Q: What is the target, and where is the site?

A: It is a peptidase M1 (membrane alanine aminopeptidase) domain-containing protein from Chloroflexota, possibly just one domain. The site spans several helices and neighbouring loops, mixing hydrophobic and charged side chains. All structures and outcomes here are computed, not measured.

Q: The target sequence is MTYDLYGPDTGQYGAPVAVMLESVMAHEVAHQWFYNLVGNDQIEQPWLDESLAQFATWQYYADRYGLGAANGFKASLDARWARVENADIKVGQPVSAYTAKEYSAIAYGRGALFFFALRDQMGQEKFDTFMQDYSRQYAWDIATTDGLKSLAEKDCGCDLTKLFSEWIYAK

The starting nanobody, numbered sequentially rather than by an antibody scheme, is QVQLQESGGGLVQPGGSLRLSCAASGDILRFEAMGWYRQSPGKQRELVATILFFGRPAHVYSVKGRFTISRENAKNAWYLQMNSLKPEDTGVYYCHALDFDDKESWGQGTQVTVSS

Predicted starting complex, target first:
């Protein structure tokens, strides 16, 4: 039992303790979909479940409390990447490519931010379709970074090579 | 100033087990990340495993299924359970902490030697 979960109402990342507890719980619930249902190699491609669970936590706040609260959570994602000075460290790398600081900043921060950029490029409707298709296609199966990219490209009818090159793929 | 102290290293035969402990002089709930690094002879220090304040444990491929990081908040400590040890695991193991103010703390290192 951690002291801060039951201690003073003083949160980390500028959030109250109750908000931090709720975000941790939402993130762990998201792993029922993004790891248990849609599997991935957590060592070679950890971003596939961790970044998606963070993005799903943003959606949870948007649905439950509205965009004001969701913007607060998104700011915490920005803050994670800012801890490495927004360095151009690619999201799709294995755990061994990161220090602990980089892992926190990239898999939990920059990688979640990628899904906003993906949605902007695909458009909301095609992005929503892609998210549904991703869950359905990889239900009880193993997703890969290449598989996610190919499915997103199929659903938008667009070429995402530049976007993935800028955010995901190490050269 | 938080100080970190490793214990539990030593000489072990291949296939053996060790449990490393990292004791912190202060409250570990202040840490964004807690971890273990190792430095093998002739190599740079590398991440072995980390556990984030808001995350699941992460391990590198070379230790998958053999090593487990865990933490015990009430004792201000975290651990590395090392099973099925191989000669390649030989090195100096360092505990590491990153607080939310970007301040890093390192232990002094504990030698792990896996040898017949």
């Amino acid at each position: 039992m951690t002291y801060d979960l039951y201690g003073p109402d003083t949160g980390q990342y500028g959030a109250p303790v109750a908000v931090m507890l709720e975000s941790v719980m939402a993130h762990e619930v998201a792993h029922q979909w993004f790891y248990n249902l849609v599997g991935n190699d957590q060592i070679e491609q950890p971003w596939l479940d961790e970044s998606l669970a963070q993005f799903a936590t943003w959606q949870y706040y948007a649905d439950r409390y509205g965009l004001g609260a969701a913007n607060g959570f998104k700011a915490s994602l920005d803050a994670r990447w800012a801890r490495v000075e927004n360095a151009d460290i690619k999201v799709g790398q294995p755990v061994s490519a990161y220090t602990a600081k980089e892992y926190s900043a990239i898999a939990y921060g920059r990688g979640a931010l990628f899904f906003f950029a993906l949605r902007d490029q695909m458009g909301q409707e095609k992005f929503d379709t892609f998210m549904q298709d991703y869950s359905r296609q990889y239900a009880w199966d193993i997703a890969t970074t290449d598989g996610l990219k190919s499915l997103a490209e199929k659903d938008c009818g667009c070429d995402l090579t530049k976007l993935f090159s800028e955010w995901i793929y190490a050269k | 100033q938080v100080q970190l102290q490793e214990s539990g290293g030593g000489l072990v035969q291949p296939g053996g087990s060790l449990r490393l402990s990292c004791a912190a002089s202060g409250d570990i709930l202040r840490f964004e990340a807690m971890g273990w690094y190792r430095q093998s002879p002739g190599k740079q220090r590398e991440l072995v495993a980390t556990i984030l304040f808001f995350g699941r444990p992460a391990h590198v491929y070379s230790v998958k299924g053999r090593f487990t990081i865990s933490r015990e908040n009430a004792k201000n400590a975290w651990y590395l359970q090392m099973n099925s040890l191989k000669p390649e695991d030989t090195g100096v193991y360092y505990c590491h902490a990153l607080d939310f103010d970007d301040k890093e703390s390192w232990g002094q290192g504990t030698q792990v030697t896996v040898s017949s």

What does F53Y/F54R in CDR2 do?

A: Predicted binding is improved, and this variant becomes the incumbent. Originally, binder F53 lies against target Q12 and M20, and F54 against M20 and V24. Both new, more polar side chains rest on V24 alone, so the contacts don't explain the gain.

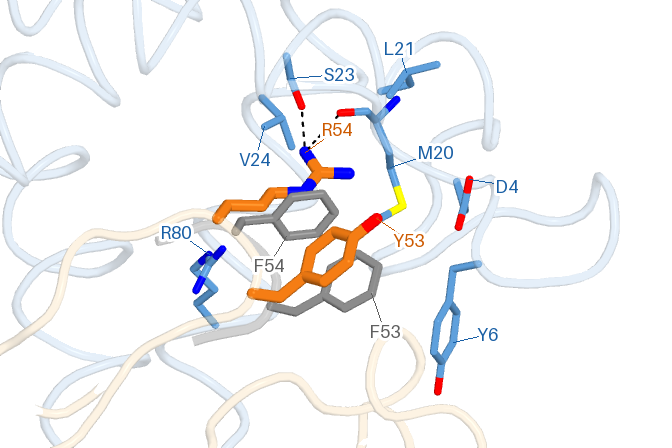
F53Y/F54R near target M20, L21 and V24, with old side chains gray, new ones orange and target residues blue. Each close-up shows one of several predicted models, with close polar atoms joined by dashes; the text counts only contacts that most of the models share.

Q: What about R30T/L98I, in CDR1 and CDR3?

A: That reduces predicted binding. Binder R30 only grazes target Y6, and threonine finds no lasting partner. I98 meets target K101 as leucine does, but binder D102 no longer rests against target R83. Either edit could be responsible.

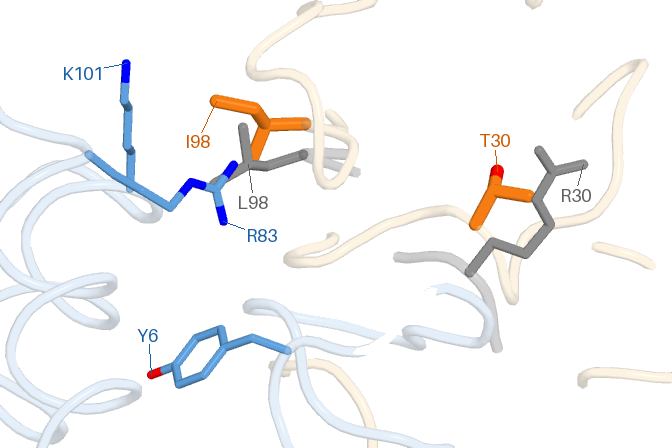
R30T/L98I with target Y6, R83 and K101.

Q: And L52S/R54W/R56N, all in CDR2?

A: By the model, it is far less likely to bind, and it cannot be placed reliably. In the incumbent, L52 nestles against target Y103, S104 and Y108, while R56 forms a salt bridge with target E28 and leans on H31. Losing both hydrophobic bulk and positive charge plausibly hurts; the tryptophan's own effect cannot be separated.

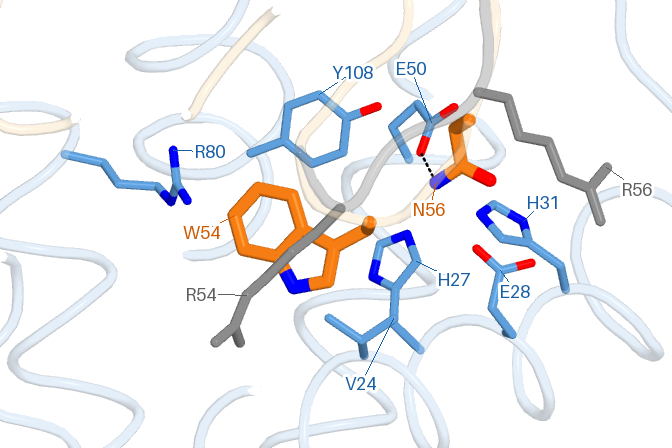
R54W/R56N with target V24, E28, H31 and Y108.

Q: How does R30N/F100L fare?

A: Predicted binding is reduced. Binder F100, in CDR3, lays its ring against target Q12 and Y13. Leucine makes a backbone hydrogen bond to target R83 but misses those neighbours, suggesting the ring's broad face matters. N30 has no consistent contact, and binder E32 loses its salt bridge to R83.

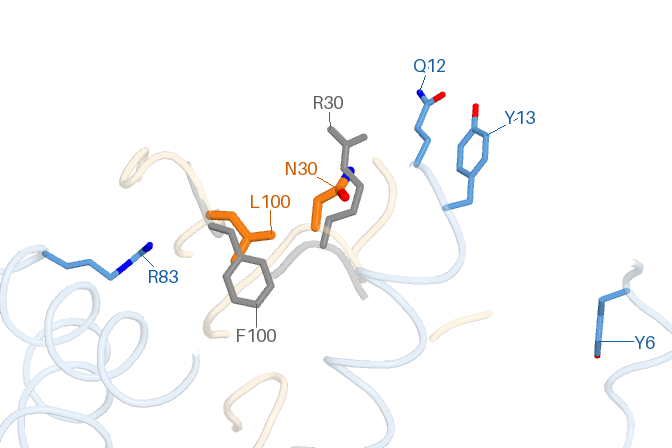
R30N/F100L with target Y6, Q12, Y13 and R83.

Q: Suppose R30N comes with E104I in CDR3?

A: The reduction in predicted binding is large, and the model finds no dependable placement. Binder R30 and E104 only skim target Y6 and K101 respectively, so direct contacts explain little. Removing an acid near that lysine may contribute.

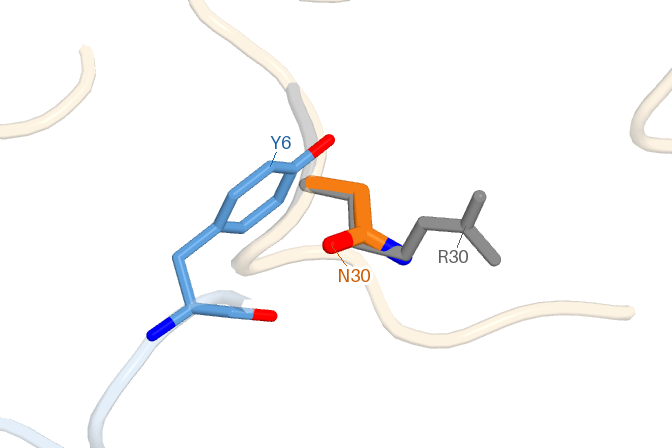
R30N near target Y6, with the variant laid onto the earlier design's pose.

Q: What happens with R56Y/L98F/F100Y?

A: This variant is much less likely to bind, by the model, and its position is uncertain. Tyrosine cannot replace R56's salt bridge to target E28. The bulkier rings may also fit poorly where L98 meets target K101 and F100 meets Q12 and Y13.

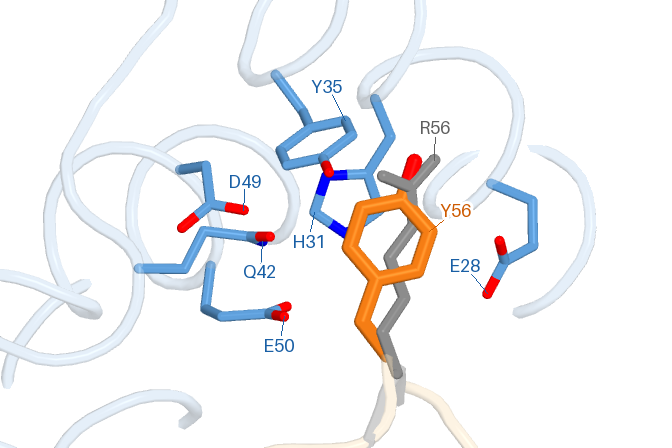
R56Y with target E28, H31, D49 and E50.

Q: And L52Y/A58Y in CDR2?

A: Predicted binding is sharply reduced, with no trustworthy arrangement of the complex. Binder L52 and A58 both touch target Y103, and A58 also meets V95. Two large rings might crowd that shared surface.

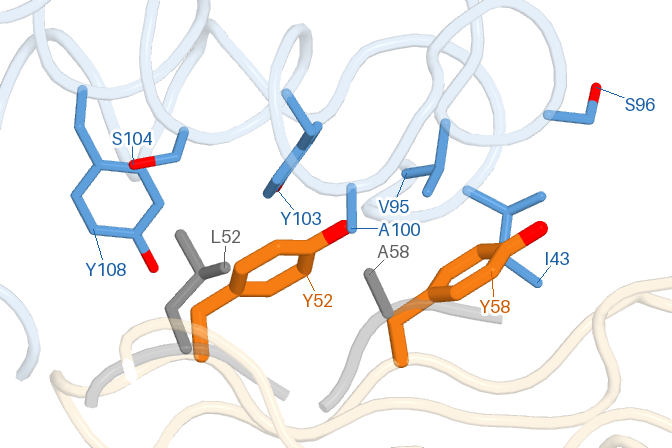
L52Y/A58Y with target V95, Y103, S104 and Y108.

Q: What about L29R/L52M/F100N, one edit in each CDR?

A: The model rates it far less likely to bind and settles on no clear placement. Binder L29 only brushes target Y6. Methionine keeps position 52 hydrophobic but drops leucine's branched shape, and asparagine removes the ring beside target Q12 and Y13. The cost cannot be divided among them.

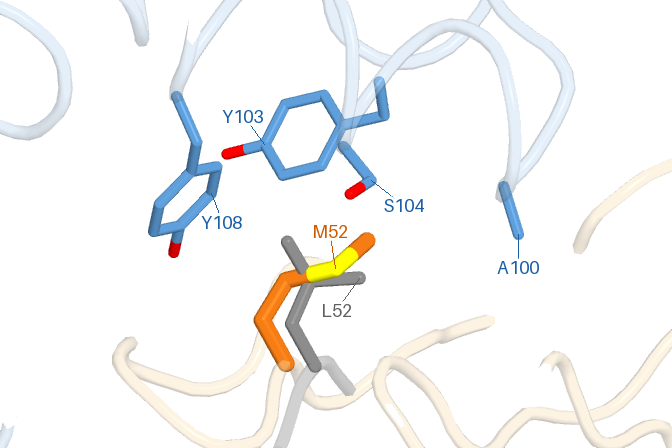
L52M with target A100, Y103, S104 and Y108.

Q: How does R30S/R54Y compare?

A: It has reduced predicted binding. Y54 keeps target V24 and adds H27 and Y108, and binder R56 gains a salt bridge to target E50, while S30 loses the faint touch on Y6. These contacts don't account for the decline: touching more is not necessarily fitting better.

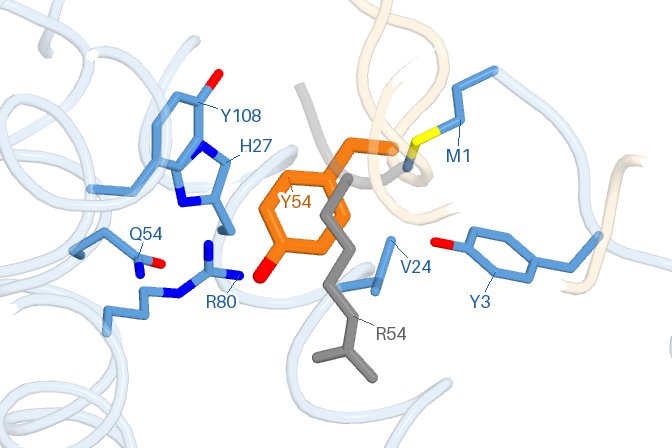
R54Y with target V24, H27 and Y108.

Q: And E32H/L52N, in CDR1 and CDR2?

A: Predicted binding is greatly reduced, leaving the nanobody's placement unresolved. Binder E32 hydrogen-bonds to target Y13 and S104 and pairs with R83, a salt bridge histidine cannot make. Asparagine also brings a polar group to the aromatic surface L52 covers. Both changes plausibly hurt.

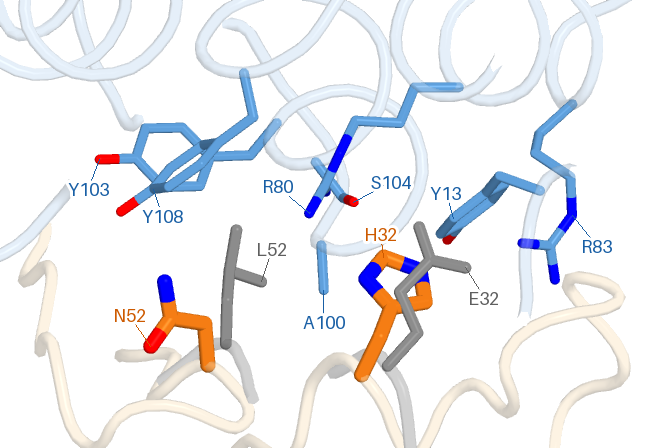
E32H/L52N near target Y13, R83, Y103 and Y108, with the variant laid onto the earlier design's pose.

Q: What does R30K/T50I do?

A: It makes the nanobody less likely to bind, by the model. In CDR2, I50 touches target A100 as well as threonine's partner Y103, while K30 keeps the charge but holds no contact. Every variant replacing R30 has fared worse, hinting at a role its contacts don't show, though each carries another edit.

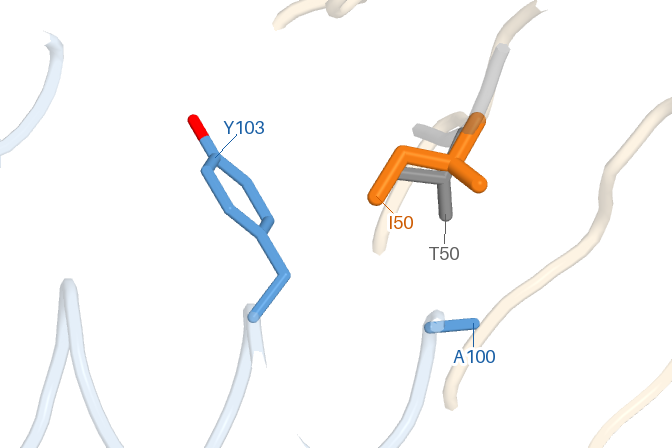
T50I with target A100 and Y103.

Q: And H59V/H96W, in CDR2 and CDR3?

A: Predicted binding is heavily reduced, and no reliable complex emerges. Binder H59 sits at the fringe of target I43 and V95, and H96 just reaches A100. Tryptophan may be too bulky there, but such faint contacts leave the cause open.

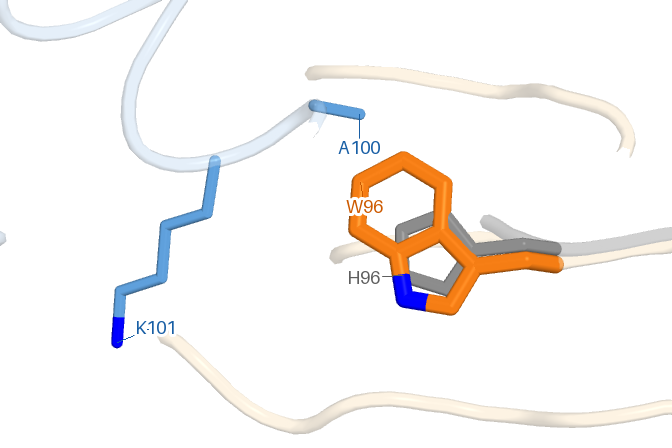
H96W with target A100 and K101.

Q: What about L29S/Y53R/R54W?

A: Predicted binding is improved, making this the incumbent. Where R54 meets only target V24, W54 spreads over Q12, Y13, M20, L21 and V24, hydrogen-bonds to Q12 and makes a backbone hydrogen bond to R80. R53 trades V24 for a hydrogen bond to Q12, and S29 brushes Q12 instead of Y6. Binder D102 no longer lies against target R83.

Tryptophan's broad ring and NH donor seem suited to this largely hydrophobic patch, though no edit is isolated. Its poor showing in L52S/R54W/R56N suggests it cannot make up for losing those neighbours.

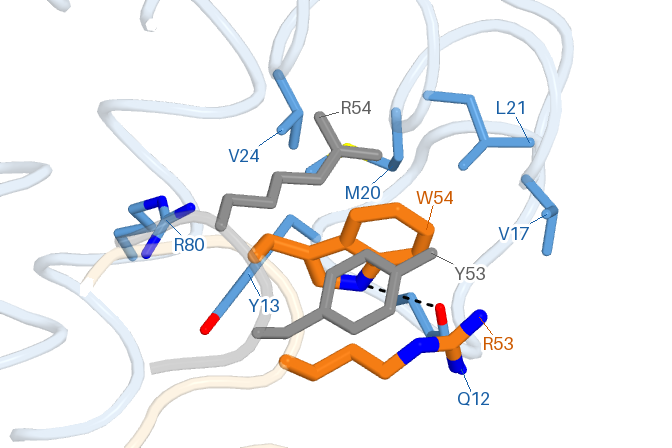
Y53R/R54W with target Q12, Y13, M20, L21, V24 and R80.

Q: How does W54F/R56K fare?

A: By the model, it is far less likely to bind. F54 retains only target M20 and V24 and lacks tryptophan's hydrogen bonds. K56 pairs with target D49 and E50, giving up arginine's contacts with E28, H31 and Y108. Binder E32 gains a salt bridge to target R80 but no longer rests on Y13, T50 leaves A100, and R53 loses its bond to Q12. Keeping an aromatic ring and a positive charge is apparently not enough.

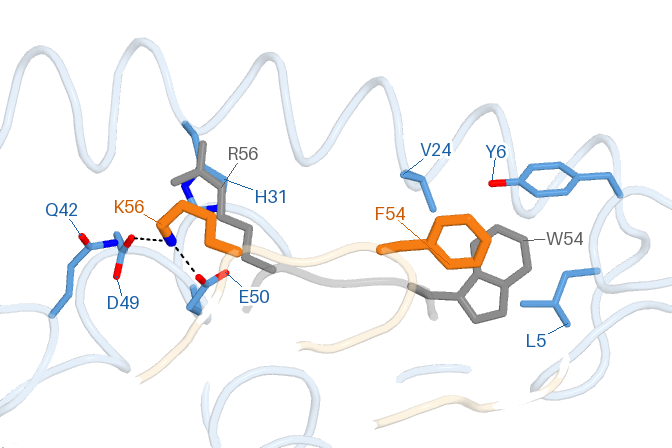
W54F/R56K with target V24, H31, D49 and E50.

Q: And T50L/H59F in CDR2?

A: Predicted binding is improved, and it replaces the incumbent. Binder T50 touches target A100, whereas L50 covers both A100 and Y103. F59, like histidine, only skirts target I43 and V95. Binder R56 gains contact with target E50, while binder Y37 loses its hydrogen bond to A100's backbone. Leucine may suit this nonpolar spot, but isoleucine reaches the same residues in a poorer variant, so the credit is uncertain.

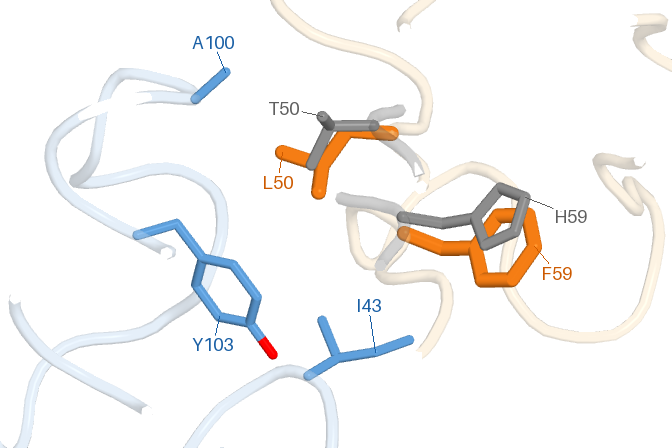
T50L/H59F with target I43, A100 and Y103.

Q: Which design is best overall?

A: This latest incumbent, carrying L29S/T50L/F53R/F54W/H59F relative to the start. Its predicted binding is greatly improved, though the model is only moderately confident of the interface.

Its sequence is QVQLQESGGGLVQPGGSLRLSCAASGDISRFEAMGWYRQSPGKQRELVALILRWGRPAFVYSVKGRFTISRENAKNAWYLQMNSLKPEDTGVYYCHALDFDDKESWGQGTQVTVSS

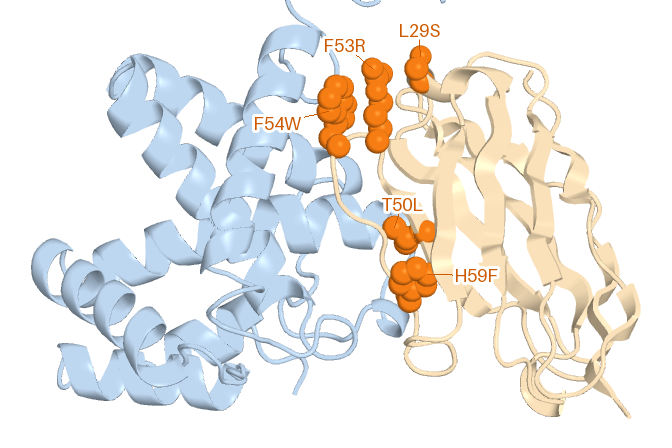
The whole final complex, with the target pale blue, the binder pale orange and side chains that differ from the start as orange spheres.

Q: What does this target want from a binder?

A: The predictions favor a hydrophobic CDR2 core flanked by charge pairs. Binder W54 covers target Y13, M20, L21 and V24 and hydrogen-bonds to Q12. L50, L52 and a small A58 surround target Y103. Arginine at 56 engages target E28 and H31, while the acids E32 and D102 pair with target R83, D102 also with K101. In CDR3, F100 rests on target Q12 and Y13, and L98 on K101. Framework V60 meets target S96, and Y61 and K64 meet I43.

The predictions disfavor replacing L52, R56, E32 or F100, shrinking W54, or adding large rings at 58, 96 or 98. R30 also seems worth keeping despite its faint contact. Because every variant combines edits, these preferences remain inferences.